Interviewer: How does a binder grip a surface where positive and negative charges sit among aromatic rings and greasy side chains? That is the problem at this site on the RCK N-terminal domain of human potassium channel subfamily U member 1.

The target sequence is: KKFIVVCGNITVDSVTAFLRNFLRDKSGEINTEIVFLGETPPSLELETIFKCYLAYTTFISGSAMKWEDLRRVAVESAEACLIIANPLCSDSHAEDISNIMRVLSIKNYDSTTRIIIQILQSHNKVYLPKIPSWNWDTGDNII

The starting nanobody is: ELQLVESGGGLVQAGGSLTVSCAASGDVFSIRFMGWSRQAPGKERELVAEISSDGKTNYADTVKGRFTISRDNAKNTLYLQMNSLKPEDTAMYYCAAITTKRPSDYDHWGQGTQVTVSG

Predicted complex (target, then binder):
Amino acid sequence: KKFIVVCGNITVDSVTAFLRNFLRDKSGEINTEIVFLGETPPSLELETIFKCYLAYTTFISGSAMKWEDLRRVAVESAEACLIIANPLCSDSHAEDISNIMRVLSIKNYDSTTRIIIQILQSHNKVYLPKIPSWNWDTGDNII
Amino acid sequence: ELQLVESGGGLVQAGGSLTVSCAASGDVFSIRFMGWSRQAPGKERELVAEISSDGKTNYADTVKGRFTISRDNAKNTLYLQMNSLKPEDTAMYYCAAITTKRPSDYDHWGQGTQVTVSG
């Protein structure tokens, strides 16, 4: 069974928006599972959302900066790893740098993992092709 | 069913070296990761090293540079070479495996082999 990993800014707002778009883009049966990797325990509201979508969502507590947690979510077997930015952060540059570090961590763990990353400030996009295993042709992308 | 059996533990002086082994049998083709964890008395179990089915290795900071994990695929045997041993390395060492391609913690465990570092 196929799955994707979603990490970064895991909140009620980001998960709800992701699930709405995910369900709209997939007509018919849902055959891809979503594994959320979050650094903070989910709020009660977020837990309720996961329970409503229990058939195809899983939450794992951990960080994409730790190889132990990347192994726990089996990122090397995922169809893709999505990194969600926090658009409400006080420092968009720092948020982008943090997420770029997550790309570096994931690529160091498994160079073939397809990564899709949100970047808040366009000028920060230039750092991604400098990562040695970043590869636009195999599906790495910025959204 | 996958079975894991450790061997090679013992008593060694500080600064010495020791290799522990883990023989895997049964459903070995499903192994995605193998690793070594240790547990000292009164402490939580700590994963010290792991190796993927394609040979990628990871180490805990506490052992990096001193321990080497390796795997002999022909013998289905996992090794942990421990150099420059310290009394703090004294623990029961457990072989472990992950057999699913889905998100999981280590779910197969051996019974362990004791390593004691004196001096």

Designer: Every structure and outcome here is a computed prediction, untested by experiment. Numbering runs sequentially along each chain, not by an antibody scheme. The target presents Trp67, Arg71, Arg72, Glu76 and Tyr109 on helices, and Phe3, Glu33 and Val35 on strands. The nanobody meets them mainly through its loops, CDR1, CDR2 and CDR3. Each step swaps binder residues and is compared with the incumbent, the best design so far.

Interviewer: What comes of asparagine 58 to phenylalanine, serine 104 to threonine and aspartate 105 to tryptophan?

Designer: In CDR2, Asn58 rests on target Trp67; in CDR3, Ser104 bonds backbone to backbone with target Arg72, and Asp105 pairs with its charge. The prediction hardly changes, so the start remains the incumbent. The binder shifts, and its new rings find packing, which may offset the lost salt bridge.

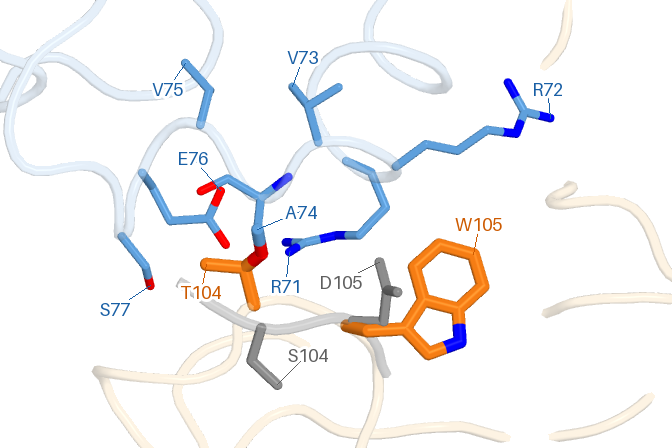
Serine 104 to threonine and aspartate 105 to tryptophan near target Arg71 to Ser77, with the old binder overlaid on the new pose, old side chains gray, new ones orange and target residues blue. Each close-up shows one of several predicted models, with close polar atoms joined by dashes; the text follows the consensus of the predictions, so the two can differ.

Interviewer: And phenylalanine 33 to tyrosine?

Designer: Phe33, in CDR1, lies against target Arg71 and Glu76. Predicted binding stays about level, and the incumbent stands. The added hydroxyl hydrogen-bonds to target Glu76 and Tyr109, perhaps only repaying the cost of leaving water.

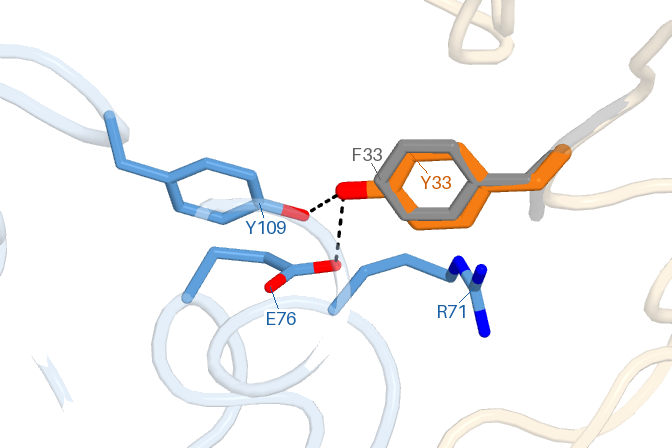
Phenylalanine 33 to tyrosine, with target Arg71, Glu76 and Tyr109.

Interviewer: What about arginine 32 to lysine, asparagine 58 to leucine and isoleucine 98 to glutamate?

Designer: Arg32 in CDR1 forms a salt bridge with target Glu76, while Asn58 and CDR3's Ile98 touch target Trp67 and Arg71 respectively. This set is expected to hurt badly and is dropped. No reliable pose emerges, so contacts cannot assign blame.

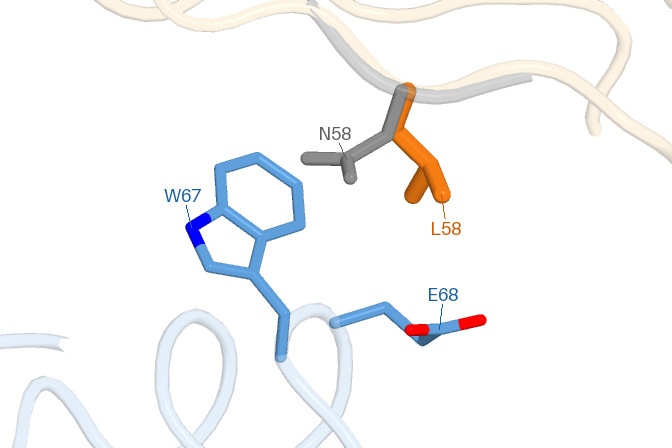
Asparagine 58 to leucine near target Trp67 and Glu68, with the old binder overlaid on the new pose.

Interviewer: How does tyrosine 59 to valine fare?

Designer: Tyr59, in CDR2, only grazes target Trp67. The swap looks neutral and is not kept. Valine is equally peripheral, suggesting this side chain contributes little.

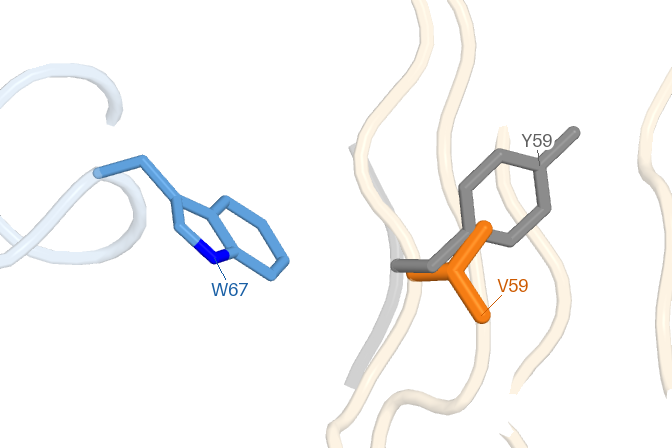
Tyrosine 59 to valine beside target Trp67.

Interviewer: And glutamate 50 to glutamine?

Designer: Glu50, in CDR2, sits against target Trp67 and Arg71, forming a salt bridge with the latter. The variant is predicted to bind more tightly and becomes the incumbent. Glutamine keeps the packing without the charge, and the backbones of binder Tyr59 and Ser104 gain hydrogen bonds to target Trp67 and Arg71 respectively. Those bonds may outweigh the lost bridge.

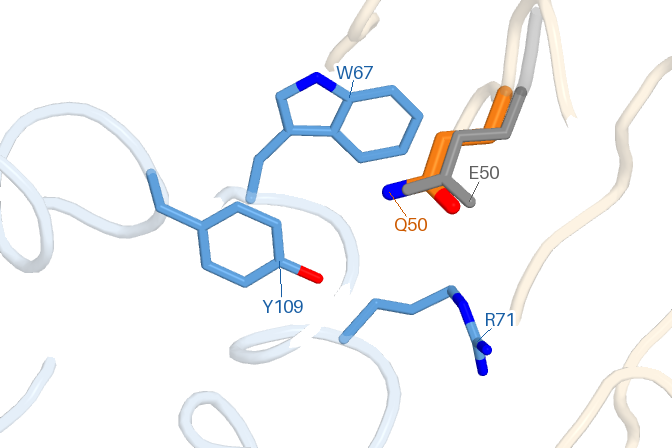
Glutamate 50 to glutamine among target Trp67, Arg71 and Tyr109.

Interviewer: What happens with arginine 102 to leucine?

Designer: Arg102, in CDR3, pairs with target Glu33 and hydrogen-bonds to the backbone of target Lys1. Predicted binding is far weaker, so arginine stays. Leucine merely brushes target Lys1, Phe3 and Ala74, apparently offering little in exchange for those polar links.

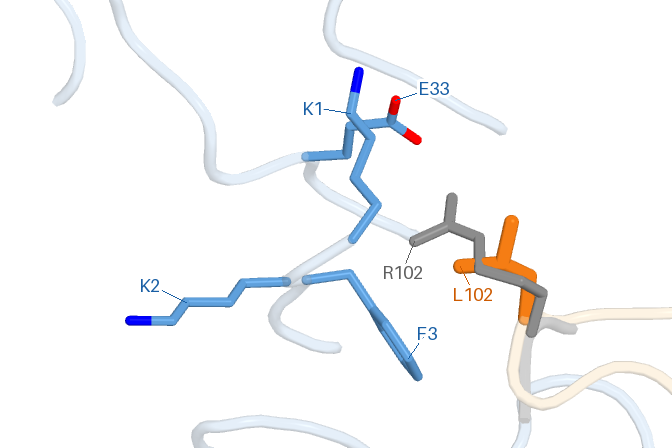
Arginine 102 to leucine near target Lys1, Phe3 and Glu33.

Interviewer: Take glutamine 50 to glutamate, isoleucine 98 to leucine and serine 104 to glycine.

Designer: Gln50 touches target Trp67 and Arg71, Ile98 also meets that arginine, and the Ser104 backbone bonds to target Arg71 and Arg72. Together the swaps are expected to help slightly, and all enter the incumbent. Glu50 regains its salt bridge, Leu98 keeps the packing, and Gly104 retains the Arg72 bond. Binder Phe33 now reaches target Trp67 and Tyr109, possibly a better fit, though no swap can take sole credit.

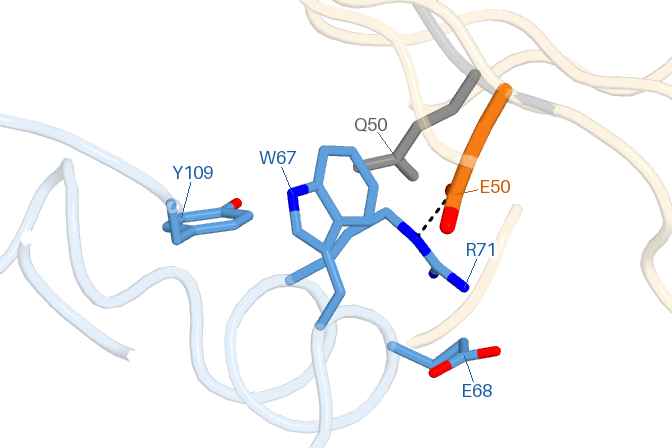
Glutamine 50 to glutamate, with target Trp67, Glu68, Arg71 and Tyr109.

Interviewer: What of asparagine 58 to tryptophan?

Designer: Asn58 still leans on target Trp67. This swap is expected to hurt and is discarded. Tryptophan adds contact with target Tyr109, but binder Phe33 loses target Trp67 and Arg71, so the large ring may disturb its neighbor's fit.

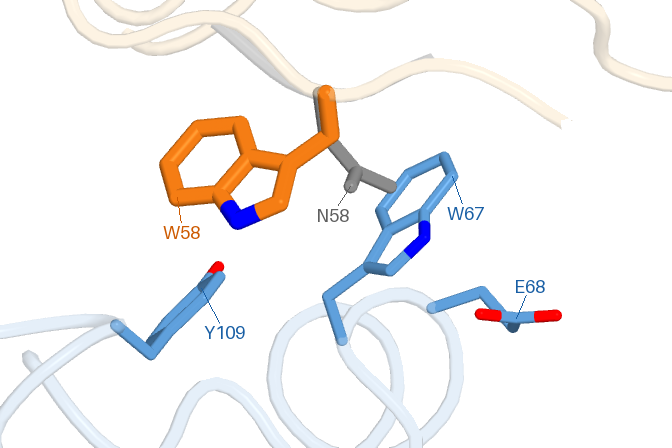
Asparagine 58 to tryptophan beside target Trp67, Glu68 and Tyr109.

Interviewer: And lysine 56 to tyrosine, leucine 98 to aspartate and lysine 101 to methionine?

Designer: Leu98 contacts target Arg71. Lys56 in CDR2 skims target Tyr109, and Lys101 in CDR3 skims target Phe3, Ala74 and Ser77. The prediction is roughly a tie, leaving the incumbent in place. Yet the pose is different: Tyr56 lies by target Asn9 and Asp13, Asp98 pairs with target Arg20, and Met101 meets target Glu45. The tie therefore says little about the original site.

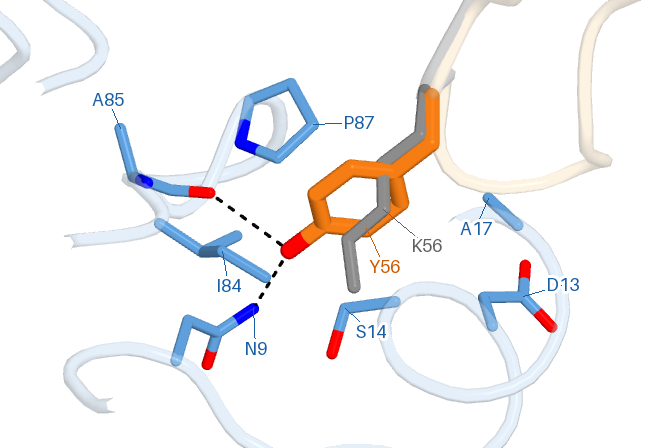
Lysine 56 to tyrosine near target Asn9, Asp13 and Ile84, with the old binder overlaid on the new pose.

Interviewer: How about arginine 32 to asparagine, phenylalanine 33 to histidine and arginine 102 to glycine?

Designer: Arg32 pairs with target Glu76, Phe33 touches target Trp67, Arg71 and Tyr109, and Arg102 holds target Lys1 and Glu33. No real change is expected, and the incumbent stays. Both arginines' links vanish, while His33 lies on target Arg71 and hydrogen-bonds to Glu76. Gains and losses may cancel.

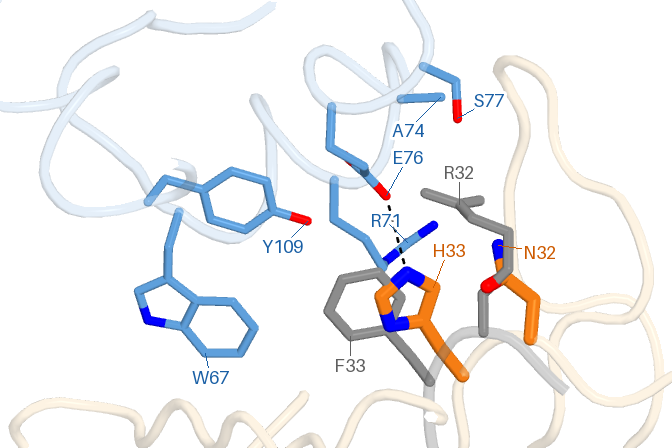
Phenylalanine 33 to histidine and arginine 32 to asparagine near target Arg71 and Glu76.

Interviewer: What follows from arginine 102 to glutamate, aspartate 105 to glutamate and tyrosine 106 to aspartate?

Designer: These CDR3 residues meet target Glu33, Arg72 and Arg71 respectively. The variant is predicted to bind far more weakly and is rejected. Glu102 pairs with target Lys1 and Asp106 with target Arg71, but Glu105 finds no stable partner and CDR1 loses contacts. So much added negative charge may unsettle the fit despite the new salt bridges.

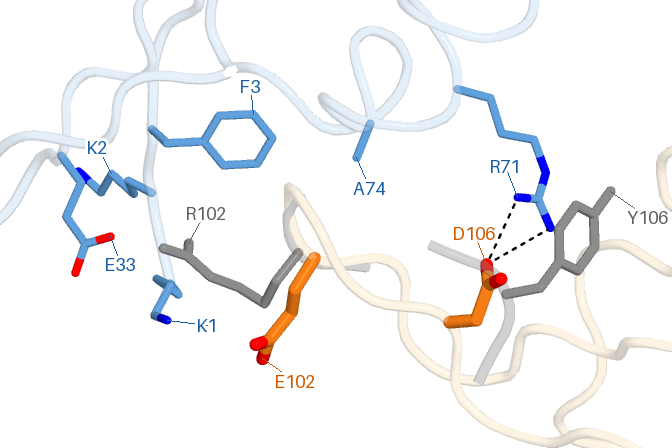
Arginine 102 to glutamate and tyrosine 106 to aspartate, with target Lys1, Glu33 and Arg71.

Interviewer: And phenylalanine 33 to histidine, arginine 102 to glycine and glycine 104 to serine?

Designer: Phe33 lies among target Trp67, Arg71 and Tyr109, Arg102 holds target Lys1 and Glu33, and Gly104 bonds to target Arg72. This step is expected to hurt slightly, so nothing carries forward. His33 adds hydrogen bonds to target Glu76 and Tyr109, and Ser104 keeps the backbone bond, but that may not quite cover the loss of Arg102.

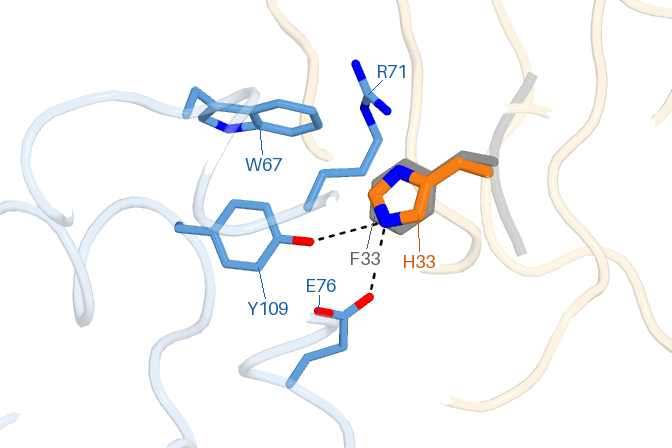
Phenylalanine 33 to histidine among target Trp67, Arg71, Glu76 and Tyr109.

Interviewer: Suppose it is phenylalanine 33 to tyrosine, arginine 102 to tryptophan and glycine 104 to alanine?

Designer: The same contacts are at stake. Much weaker binding is predicted, and the incumbent holds. The binder's placement is uncertain; losing the Arg102 links is a plausible cause, but this step does not isolate it.

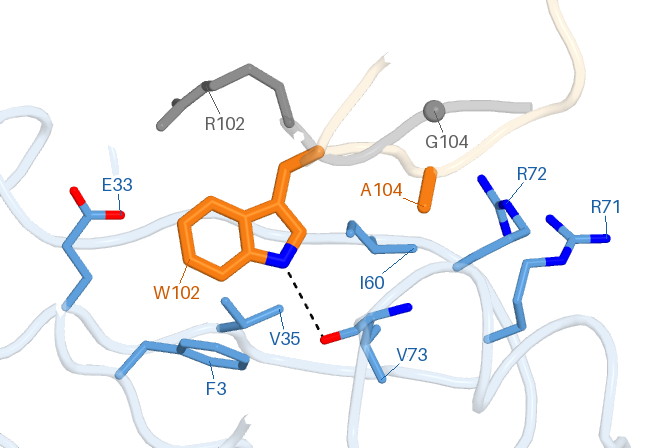
Arginine 102 to tryptophan and glycine 104 to alanine near target Phe3, Glu33 and Arg72, with the old binder overlaid on the new pose.

Interviewer: What about arginine 32 to tyrosine, phenylalanine 33 to tyrosine and glycine 104 to threonine?

Designer: Arg32 pairs with target Glu76, Phe33 sits by target Arg71, and Gly104 bonds to target Arg72. The combination is expected to hurt severely and is set aside. With no dependable pose, the contacts offer no explanation.

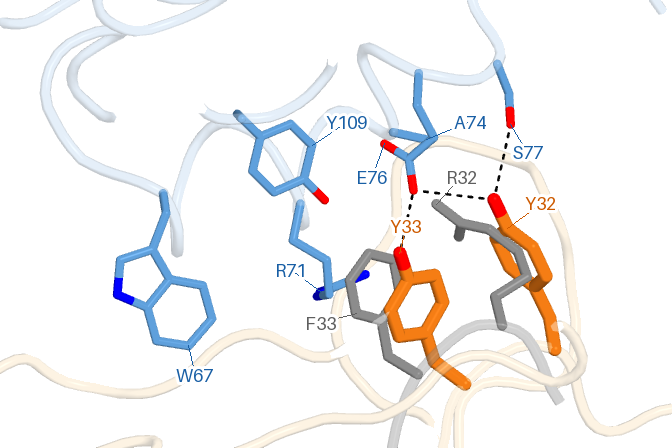
Phenylalanine 33 to tyrosine and arginine 32 to tyrosine, with target Arg71, Glu76 and Tyr109.

Interviewer: And arginine 32 to lysine, phenylalanine 33 to tyrosine and proline 103 to leucine?

Designer: Alongside those CDR1 contacts, this involves CDR3's Pro103, nestled against target Phe3, Val35 and Val73. The variant is predicted to bind more weakly and is dropped. The pose shifts, Lys32 lacks a steady partner, Leu103 trades target Val35 for Ala74, and binder Arg102 loses its links. Proline's rigid ring may help position that arginine, though the other swaps cloud the inference.

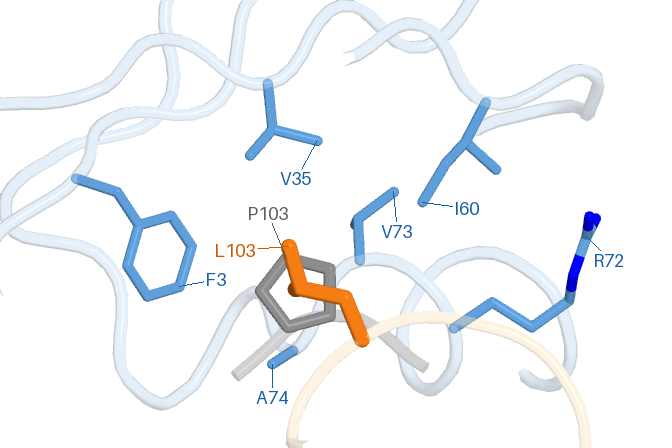
Proline 103 to leucine beside target Phe3, Val35 and Val73.

Interviewer: What does glycine 104 to serine do alone?

Designer: Gly104 bonds backbone to backbone with target Arg72. Serine is expected to hurt, so glycine stays. The bond survives, but binder Phe33 loses target Trp67 and Tyr109 while other contacts form. The local contacts do not explain the loss.

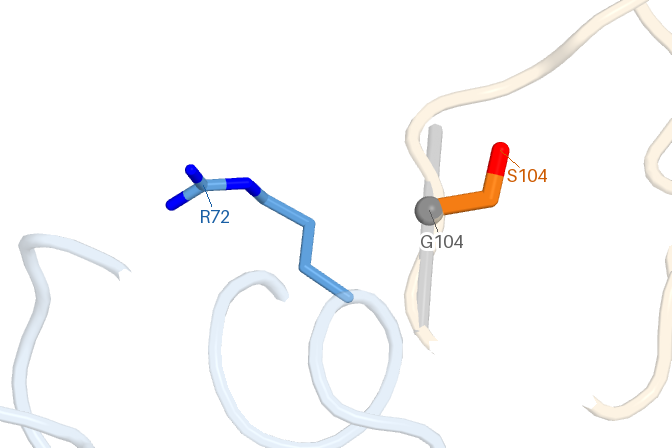
Glycine 104 to serine beside target Arg72.

Interviewer: Consider arginine 32 to isoleucine, lysine 56 to phenylalanine and lysine 101 to tyrosine.

Designer: Arg32 pairs with target Glu76, while both lysines sit at the fringe. Predicted binding falls steeply, and the incumbent remains. No trustworthy pose is available to show whether lost charge or added bulk matters more.

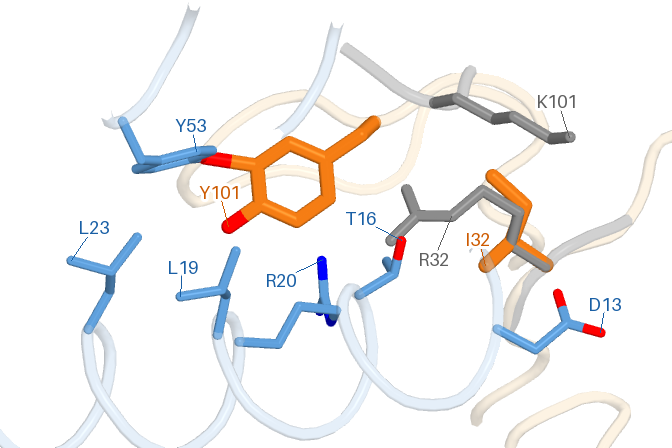
Lysine 101 to tyrosine and arginine 32 to isoleucine near target Asp13, Arg20 and Tyr53, with the old binder overlaid on the new pose.

Interviewer: And arginine 32 to asparagine, phenylalanine 33 to histidine and aspartate 105 to glutamate?

Designer: Arg32 pairs with target Glu76, Phe33 touches target Trp67, Arg71 and Tyr109, and Asp105 pairs with target Arg72. This variant is predicted to bind more tightly and takes over as incumbent. Asn32 scarcely reaches Glu76, but His33 hydrogen-bonds to it, and Glu105 bridges both Arg71 and Arg72. Glutamate's extra reach may suit that positive pair, although no step separates it from the CDR1 swaps.

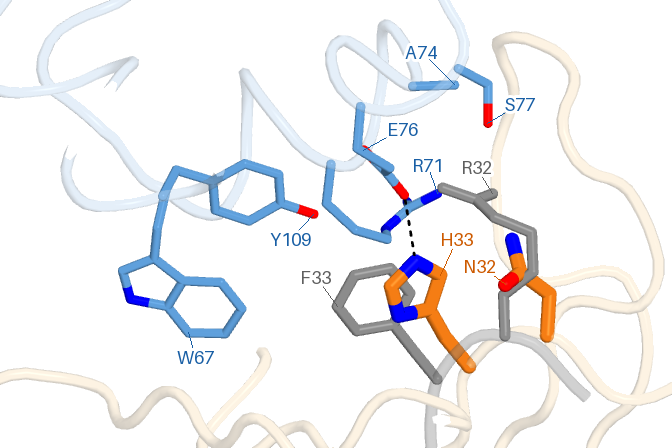
Phenylalanine 33 to histidine and arginine 32 to asparagine, with target Trp67, Arg71 and Glu76.

Interviewer: How does glycine 104 to serine fare in this setting?

Designer: The Gly104 backbone now bonds to both target Arg71 and Arg72. The swap is expected to make little difference and is not adopted. Serine preserves those bonds, and binder Tyr106 regains target Arg71. Serine's cost apparently depends on its surroundings.

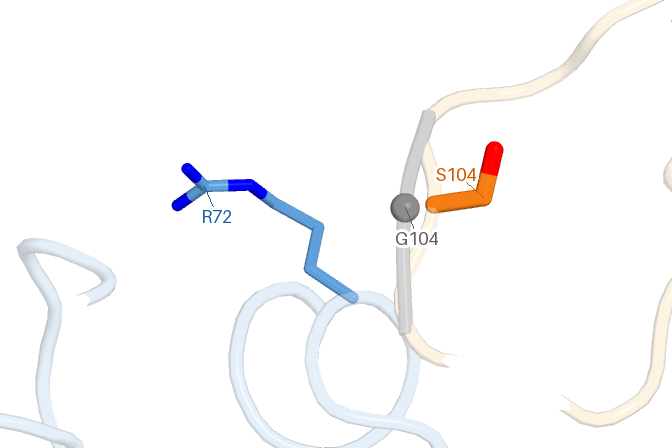
Glycine 104 to serine, with target Arg72.

Interviewer: Which design comes out best overall?

Designer: The present incumbent, predicted to bind far more tightly than the start. It carries arginine 32 to asparagine, phenylalanine 33 to histidine, isoleucine 98 to leucine, serine 104 to glycine and aspartate 105 to glutamate.

Its sequence is: ELQLVESGGGLVQAGGSLTVSCAASGDVFSINHMGWSRQAPGKERELVAEISSDGKTNYADTVKGRFTISRDNAKNTLYLQMNSLKPEDTAMYYCAALTTKRPGEYDHWGQGTQVTVSG

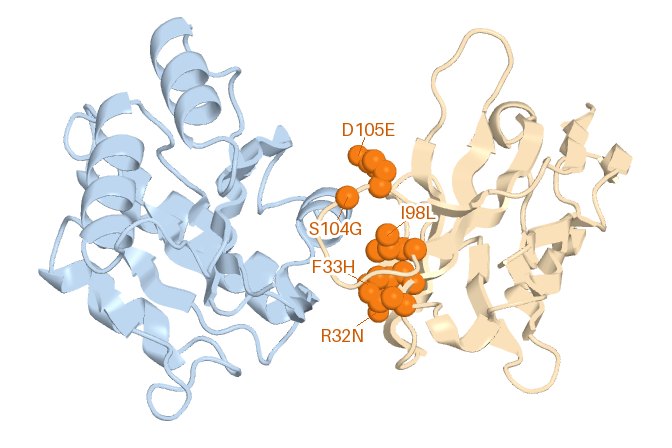
The whole final complex, with the target pale blue, the binder pale orange and side chains that differ from the start as orange spheres.

Interviewer: So what does this target want from a binder?

Designer: The predictions favor surrounding target Arg71 and Arg72 with complementary chemistry: negative charge from binder Glu105, packing from Leu98 and His33, and backbone hydrogen bonds from a small residue at 104, most safely glycine. His33 also gives target Glu76 a polar partner, and in that setting binder position 32 can do without arginine. These preferences come largely from combined swaps. Binder position 50 packs against target Trp67 and Arg71 as either glutamate or glutamine, with glutamine favored in the only direct comparison.

Toward the target's strands, the predictions favor binder Pro103 on the hydrophobic patch and Arg102 reaching target Glu33, although glycine at 102 is tolerated in some combinations. They disfavor leucine at binder position 102, tryptophan at 58, making 102 and 106 acidic along with Glu105, and the combinations that put tyrosine or isoleucine at 32. An added ring or salt bridge is not expected to help automatically, since it may cost contacts elsewhere.